User: A nanobody against the insertion element IS402-like domain-containing protein from the Terrabacteria group has to cover nonpolar helix faces while satisfying polar side chains and exposed loop backbone. How does this starting design approach that?

Target: MIHNYISNVSREQFELIREDLENARKRTRPRTVDLYEIFCGVLYMLTTGCQWRNLPSDFPNWQTVYFYYQIWRKVDEKGISLLEEVHKKIG

Starting nanobody: QVQLVESGGGVVQTGDSLMLSCTVSGHSLGPVFYGWFRQTPRKQREFVAAIISSVRVAIYGNSVKGRFTVSRDNAKNMVYLRMNSLKPEDTAVYFCAVKEGLTVSDSGSPPYDYWGQGTQVTVSS

Predicted structure:
């Protein structure tokens, strides 16, 4: 589905950050979506500048992608977000 | 600080291929996104493709997927857009852009910080 918009995101690179992204959310209910697809949706929004409601339907529901974006962009006491940290690990 | 110069535009026929280049000078701190956008006289600027500097992930607009390929040469500070199977509707001024940081905009405007002057691509019928 998301391959219509993103050339294959390196699964190897995503594995470098998977645990960090999974641990960022308190698990109050089972996850039903692939965090890889969520992360790709966030990358799409970061690069295109489209409105959230215009996230293509090939991605997970835009409200779900937005929810994880908010969690991952929260800065810690040192002013660094998880999103910034994982971007550096992949780079 | 960051400066961008596009090259490689021109006049081609329907079905042809063309490669655009973007020379990036200056140095940006933190996460960097390289984007290609295009503009026609009748329409707002359209997202074409982007590549994320650290992960080689490429993202494409609906109208160009499967036909265009974005790539980067880190050693030369160059970003490329290979355009295959060109159509008259691909006629536009193509802009290279750089985005710093991880802010998502919900305004519908591209959140890129630096823009080139553009290169014209014209595809004849």
């Amino acid at each position: 589905m998301i391959h219509n918009y993103i050339s294959n995101v390196s699964r190897e690179q995503f594995e470098l950050i998977r645990e960090d992204l999974e641990n960022a959310r308190k698990r109050t209910r089972p996850r039903t979506v692939d965090l890889y697809e969520i992360f790709c949706g966030v990358l799409y929004m970061l690069t295109t500048g489209c409105q959230w409601r215009n996230l293509p339907s090939d991605f997970p529901n835009w409200q779900t992608v937005y929810f994880y974006y908010q969690i991952w962009r929260k800065v810690d006491e040192k002013g660094i977000s998880l999103l910034e940290e994982v971007h550096k690990k992949i780079g | 600080q960051v400066q961008l110069v596009e090259s490689g535009g021109g006049v081609v026929q329907t079905g042809d291929s063309l490669m655009l280049s973007c020379t990036v000078s200056g140095h940006s701190l933190g996460p960097v996104f390289y984007g290609w956008f295009r503009q026609t006289p009748r329409k707002q600027r359209e997202f074409v493709a982007a590549i994320i500097s650290s992960v080689r992930v490429a993202i494409y607009g609906n109208s160009v997927k499967g036909r265009f390929t974005v790539s980067r040469d880190n050693a030369k500070n160059m970003v490329y857009l290979r355009m295959n199977s060109l159509k008259p509707e691909d006629t536009a001024v193509y802009f290279c852009a750089v985005k710093e940081g991880l802010t998502v905009s919900d305004s519908g405007s591209p959140p890129y910080d630096y823009w080139g002057q553009g290169t014209q691509v014209t595809v004849s019928s």

Advisor: Its CDR2 pairs with the target's backbone at S7, while all three CDRs gather around target L43, L46 and T47. Numbering is sequential along each chain, not an antibody scheme. The structures, and whether a mutation helps, hurts or preserves binding, are computed rather than measured.

User: Would a candidate with P to Y at position 31, D to N at position 106 and G to S at position 108 improve our nanobody?

Advisor: No, a predicted setback. Originally P31 rests on target H87, while D106 and G108 graze the region around target Q51. The candidate cannot be reliably placed, so the cause is unclear.

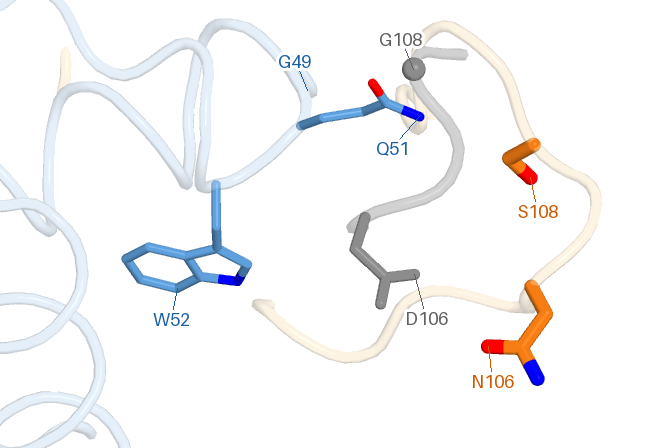
D to N at position 106 and G to S at position 108, overlaid on the earlier pose, with old side chains gray, new ones orange and target G49, Q51 and W52 blue. In every panel, a dashed line is a polar contact in that particular model; only those that persist from model to model count as bonds in the text.

User: Up, down or flat: binding after I to L at position 59, S to K at position 105 and G to W at position 108?

Advisor: Down, in the prediction. I59 nestles among target I6, L43, Y44 and T47, and no dependable complex emerges afterward. Altered branching or added bulk at the edge could be responsible.

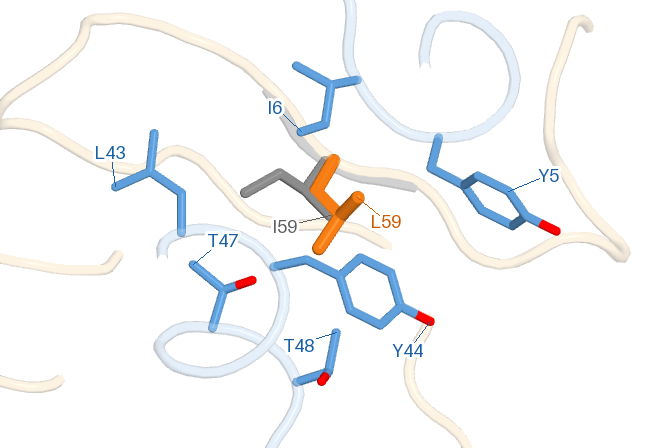
I to L at position 59, overlaid on the earlier pose near target I6, L43, Y44 and T47.

User: Any penalty from V to T at position 32 and A to I at position 50?

Advisor: Yes, a computed penalty, with the placement uncertain. V32 has no steady contact, but A50 sits against target T47, where isoleucine may be too large.

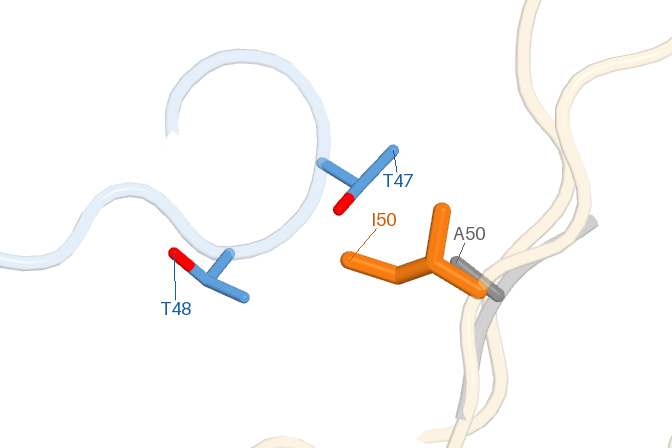
A to I at position 50, overlaid on the earlier pose beside target T47 and T48.

User: If I drop the candidate with V to I at position 32, V to T at position 55 and Y to D at position 112, do I miss a better binder?

Advisor: No, predicted binding declines. V55 touches target I90, and Y112 covers target T47 and hydrogen-bonds to its backbone. Polar replacements may weaken these contacts, though the new arrangement is unresolved.

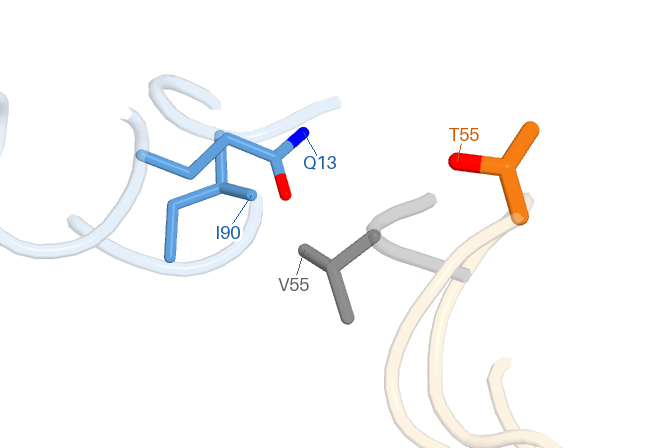
V to T at position 55, overlaid on the earlier pose near target Q13 and I90.

User: Would S to L at position 54, P to R at position 110 and P to I at position 111 improve the baseline?

Advisor: No, a modelled setback, so the starting design stays. Leucine cannot keep S54's side-chain hydrogen bond to target H87, and losing the prolines near target G49 may loosen CDR3. Without a trustworthy structure, both explanations are tentative.

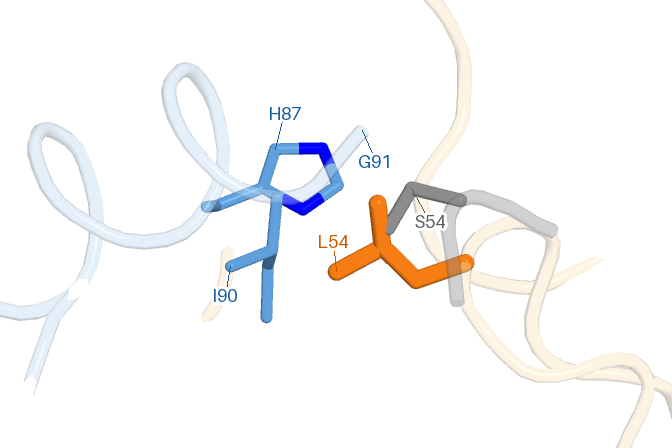
S to L at position 54, with target H87, I90 and G91.

User: Up, down or flat after L to F at position 102?

Advisor: Up, as predicted binding goes, making this the baseline. F102 keeps leucine's contacts with target L46, L83 and E84, reaches H87 and adds a backbone hydrogen bond to target Y69. The broader ring probably fills this space better.

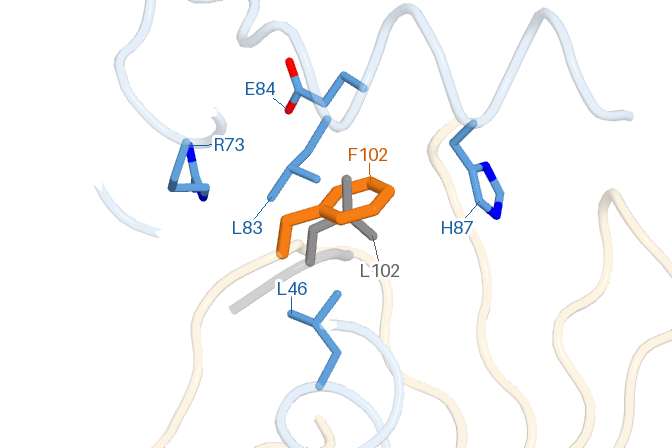
L to F at position 102, with target L46, L83, E84 and H87.

User: Any penalty from T to E at position 103 and V to A at position 104?

Advisor: None predicted, and no bonus, so the baseline stands. Position 103 goes from a glancing contact to a salt bridge with target R73, while A104 loses valine's contacts with target M45 and L46. These may cancel, or both may matter little.

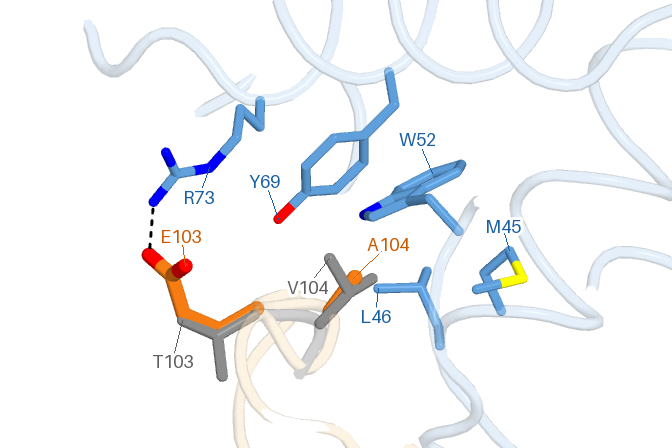
T to E at position 103 and V to A at position 104, with target M45, L46 and R73.

User: Would skipping A to F at position 58 with S to N at position 109 mean missing a better binder?

Advisor: No, computed binding is about the same, and neither is kept. F58 engages target N8, which alanine only grazes, but binder V57 and K99 lose their contacts with target N8 and L46. Position 109 remains peripheral.

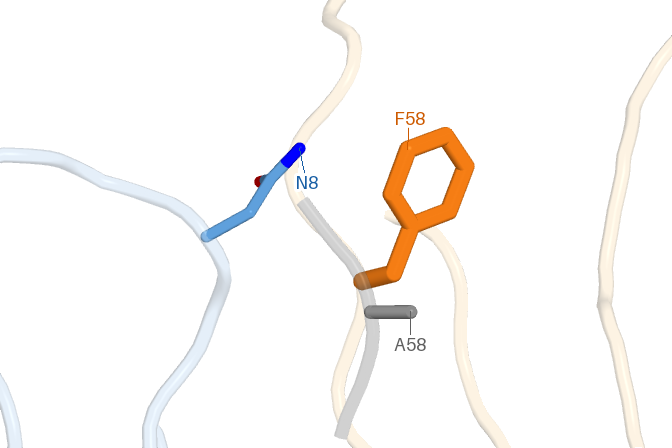
A to F at position 58, with target N8.

User: Would A to S at position 50, F to S at position 102 and S to G at position 109 be an improvement?

Advisor: No, a large predicted setback, with no reliable placement. Removing the ring that lies against target L46, L83, E84 and H87 is a plausible cause, but the other mutations may contribute.

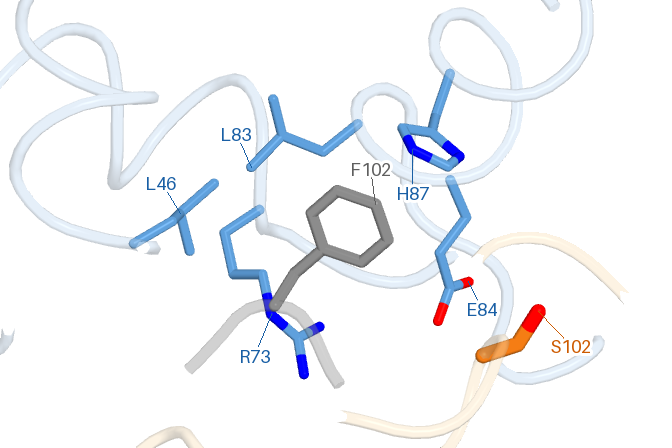
F to S at position 102, overlaid on the earlier pose near target L46, L83, E84 and H87.

User: Which way does binding go after I to F at position 52, V to L at position 55 and V to I at position 57?

Advisor: Up in the prediction, and all three carry forward. Binder F52 adds target F39 and H87, L55 adds target L16, and position 57 trades target N8 and V9 for S10, Q13 and L43. Together, the larger nonpolar side chains seem to cover the helices more fully.

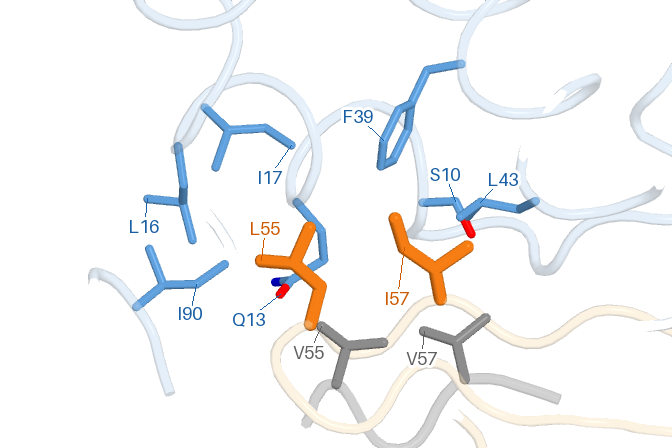
V to L at position 55 and V to I at position 57, with target S10, Q13, L16, L43 and I90.

User: Any penalty from V to A at position 104 with Y to W at position 112?

Advisor: None; it's a predicted bonus, and both join the baseline. W112 keeps tyrosine's contact with target T47 and makes a hydrogen bond to its backbone that the previous baseline lacks. A104 again gives up target M45 and L46, while binder G108 gains backbone pairing with target G49. Neither mutation is tested alone.

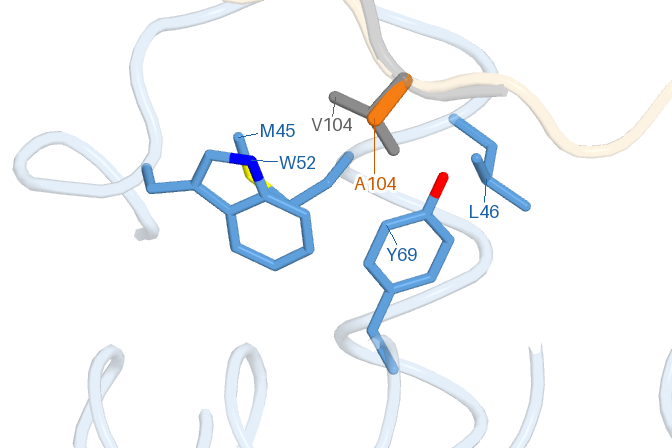
V to A at position 104, with target M45, L46, W52 and Y69.

User: I'm tempted to drop S to K at position 105. Would I miss a better binder?

Advisor: No, drop it; predicted binding falls sharply, leaving no credible complex. S105 only brushes target G49 and C50, so its contacts don't explain this. A long, charged side chain may disturb the loop.

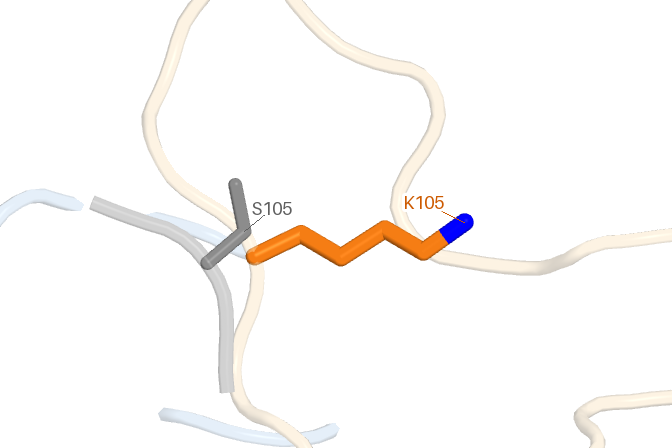
S to K at position 105, with no target residue near enough to draw.

User: Would P to I at position 31, R to G at position 56 and A to G at position 58 beat the baseline?

Advisor: Yes, a computed improvement, and all are kept. The contacts don't show why: positions 31 and 58 retain their backbone hydrogen bonds to target H87 and S7, and position 56 stays marginal. Added backbone freedom might relieve strain.

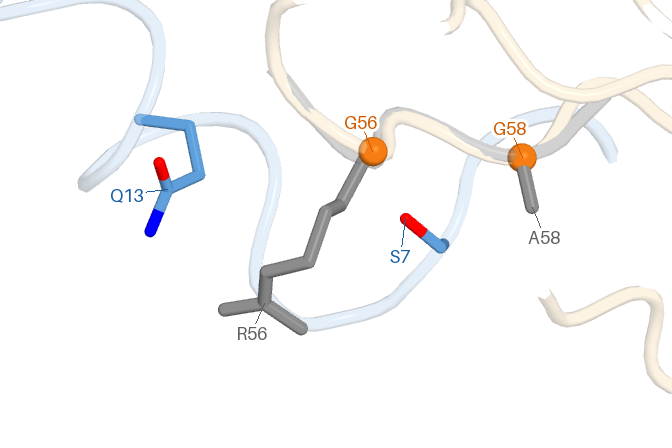
R to G at position 56 and A to G at position 58, with target S7 and Q13.

User: Up, down or flat after L to N at position 55?

Advisor: Far down, in the prediction, with no settled placement. L55 lies against target Q13, L16, I17 and I90. Asparagine is similar in size, but burying its amide in this mostly nonpolar patch is probably costly.

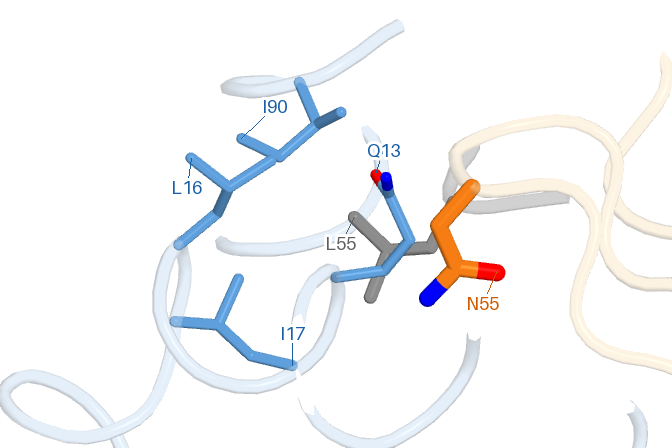
L to N at position 55, overlaid on the earlier pose near target Q13, L16, I17 and I90.

User: Any penalty from G to R at position 58?

Advisor: Yes, a predicted penalty. R58 keeps the backbone pairing with target S7 but loses the other hydrogen bond to it, and binder Y60 stops leaning on target Y5. Arginine may nudge this strand out of alignment.

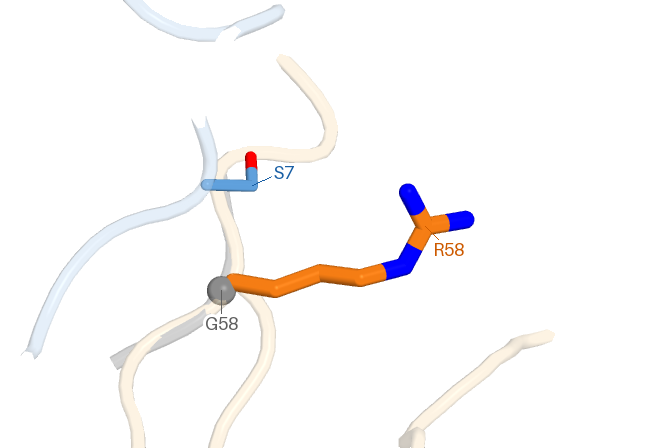
G to R at position 58, with target S7.

User: Would I miss a better binder by discarding F to Y at position 33, I to N at position 57 and I to L at position 59?

Advisor: No, modelled binding declines steeply. F33, I57 and I59 all meet target L43, so added polarity or altered branching may disrupt that cluster. With no dependable structure, the blame cannot be divided.

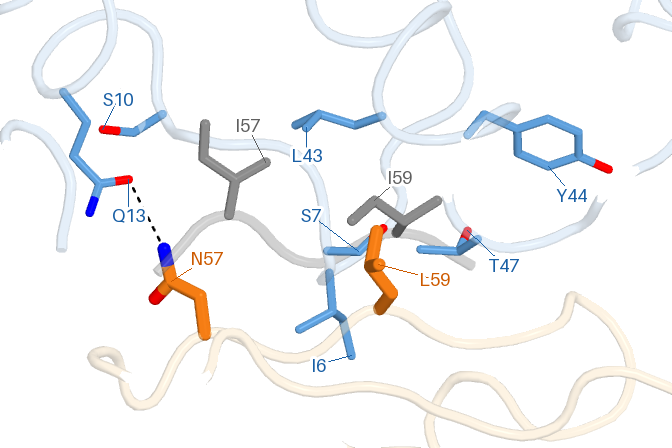
I to N at position 57 and I to L at position 59, with target I6, S10, L43 and Y44.

User: Which design comes out best, and what does this target want?

Advisor: The candidate that adds I31, G56 and G58 to F52, L55, I57, F102, A104 and W112 is predicted to bind far better than the start.

Its sequence: QVQLVESGGGVVQTGDSLMLSCTVSGHSLGIVFYGWFRQTPRKQREFVAAIFSSLGIGIYGNSVKGRFTVSRDNAKNMVYLRMNSLKPEDTAVYFCAVKEGFTASDSGSPPWDYWGQGTQVTVSS

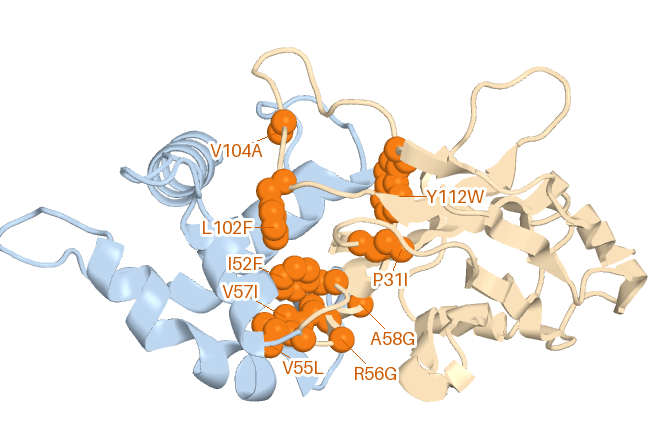
The final complex, with the target pale blue, the binder pale orange and side chains differing from the start as orange spheres.

The predictions favor generous nonpolar coverage of the helices: binder F33, F52, I57 and I59 around target L43, leucine at position 55 against target L16, I17 and I90, and an aromatic ring at position 102 between target L46 and L83. Hydrogen bonds frame that core, from binder G58 and Y60 to target S7 and Y5, from S54 to target H87, and from W112 to target T47.

They disfavor asparagine at position 55, lysine at 105 and arginine at 58. Less certainly, since those mutations come in groups, they favor keeping A50 and I59 and avoiding small polar side chains at positions 57 and 102.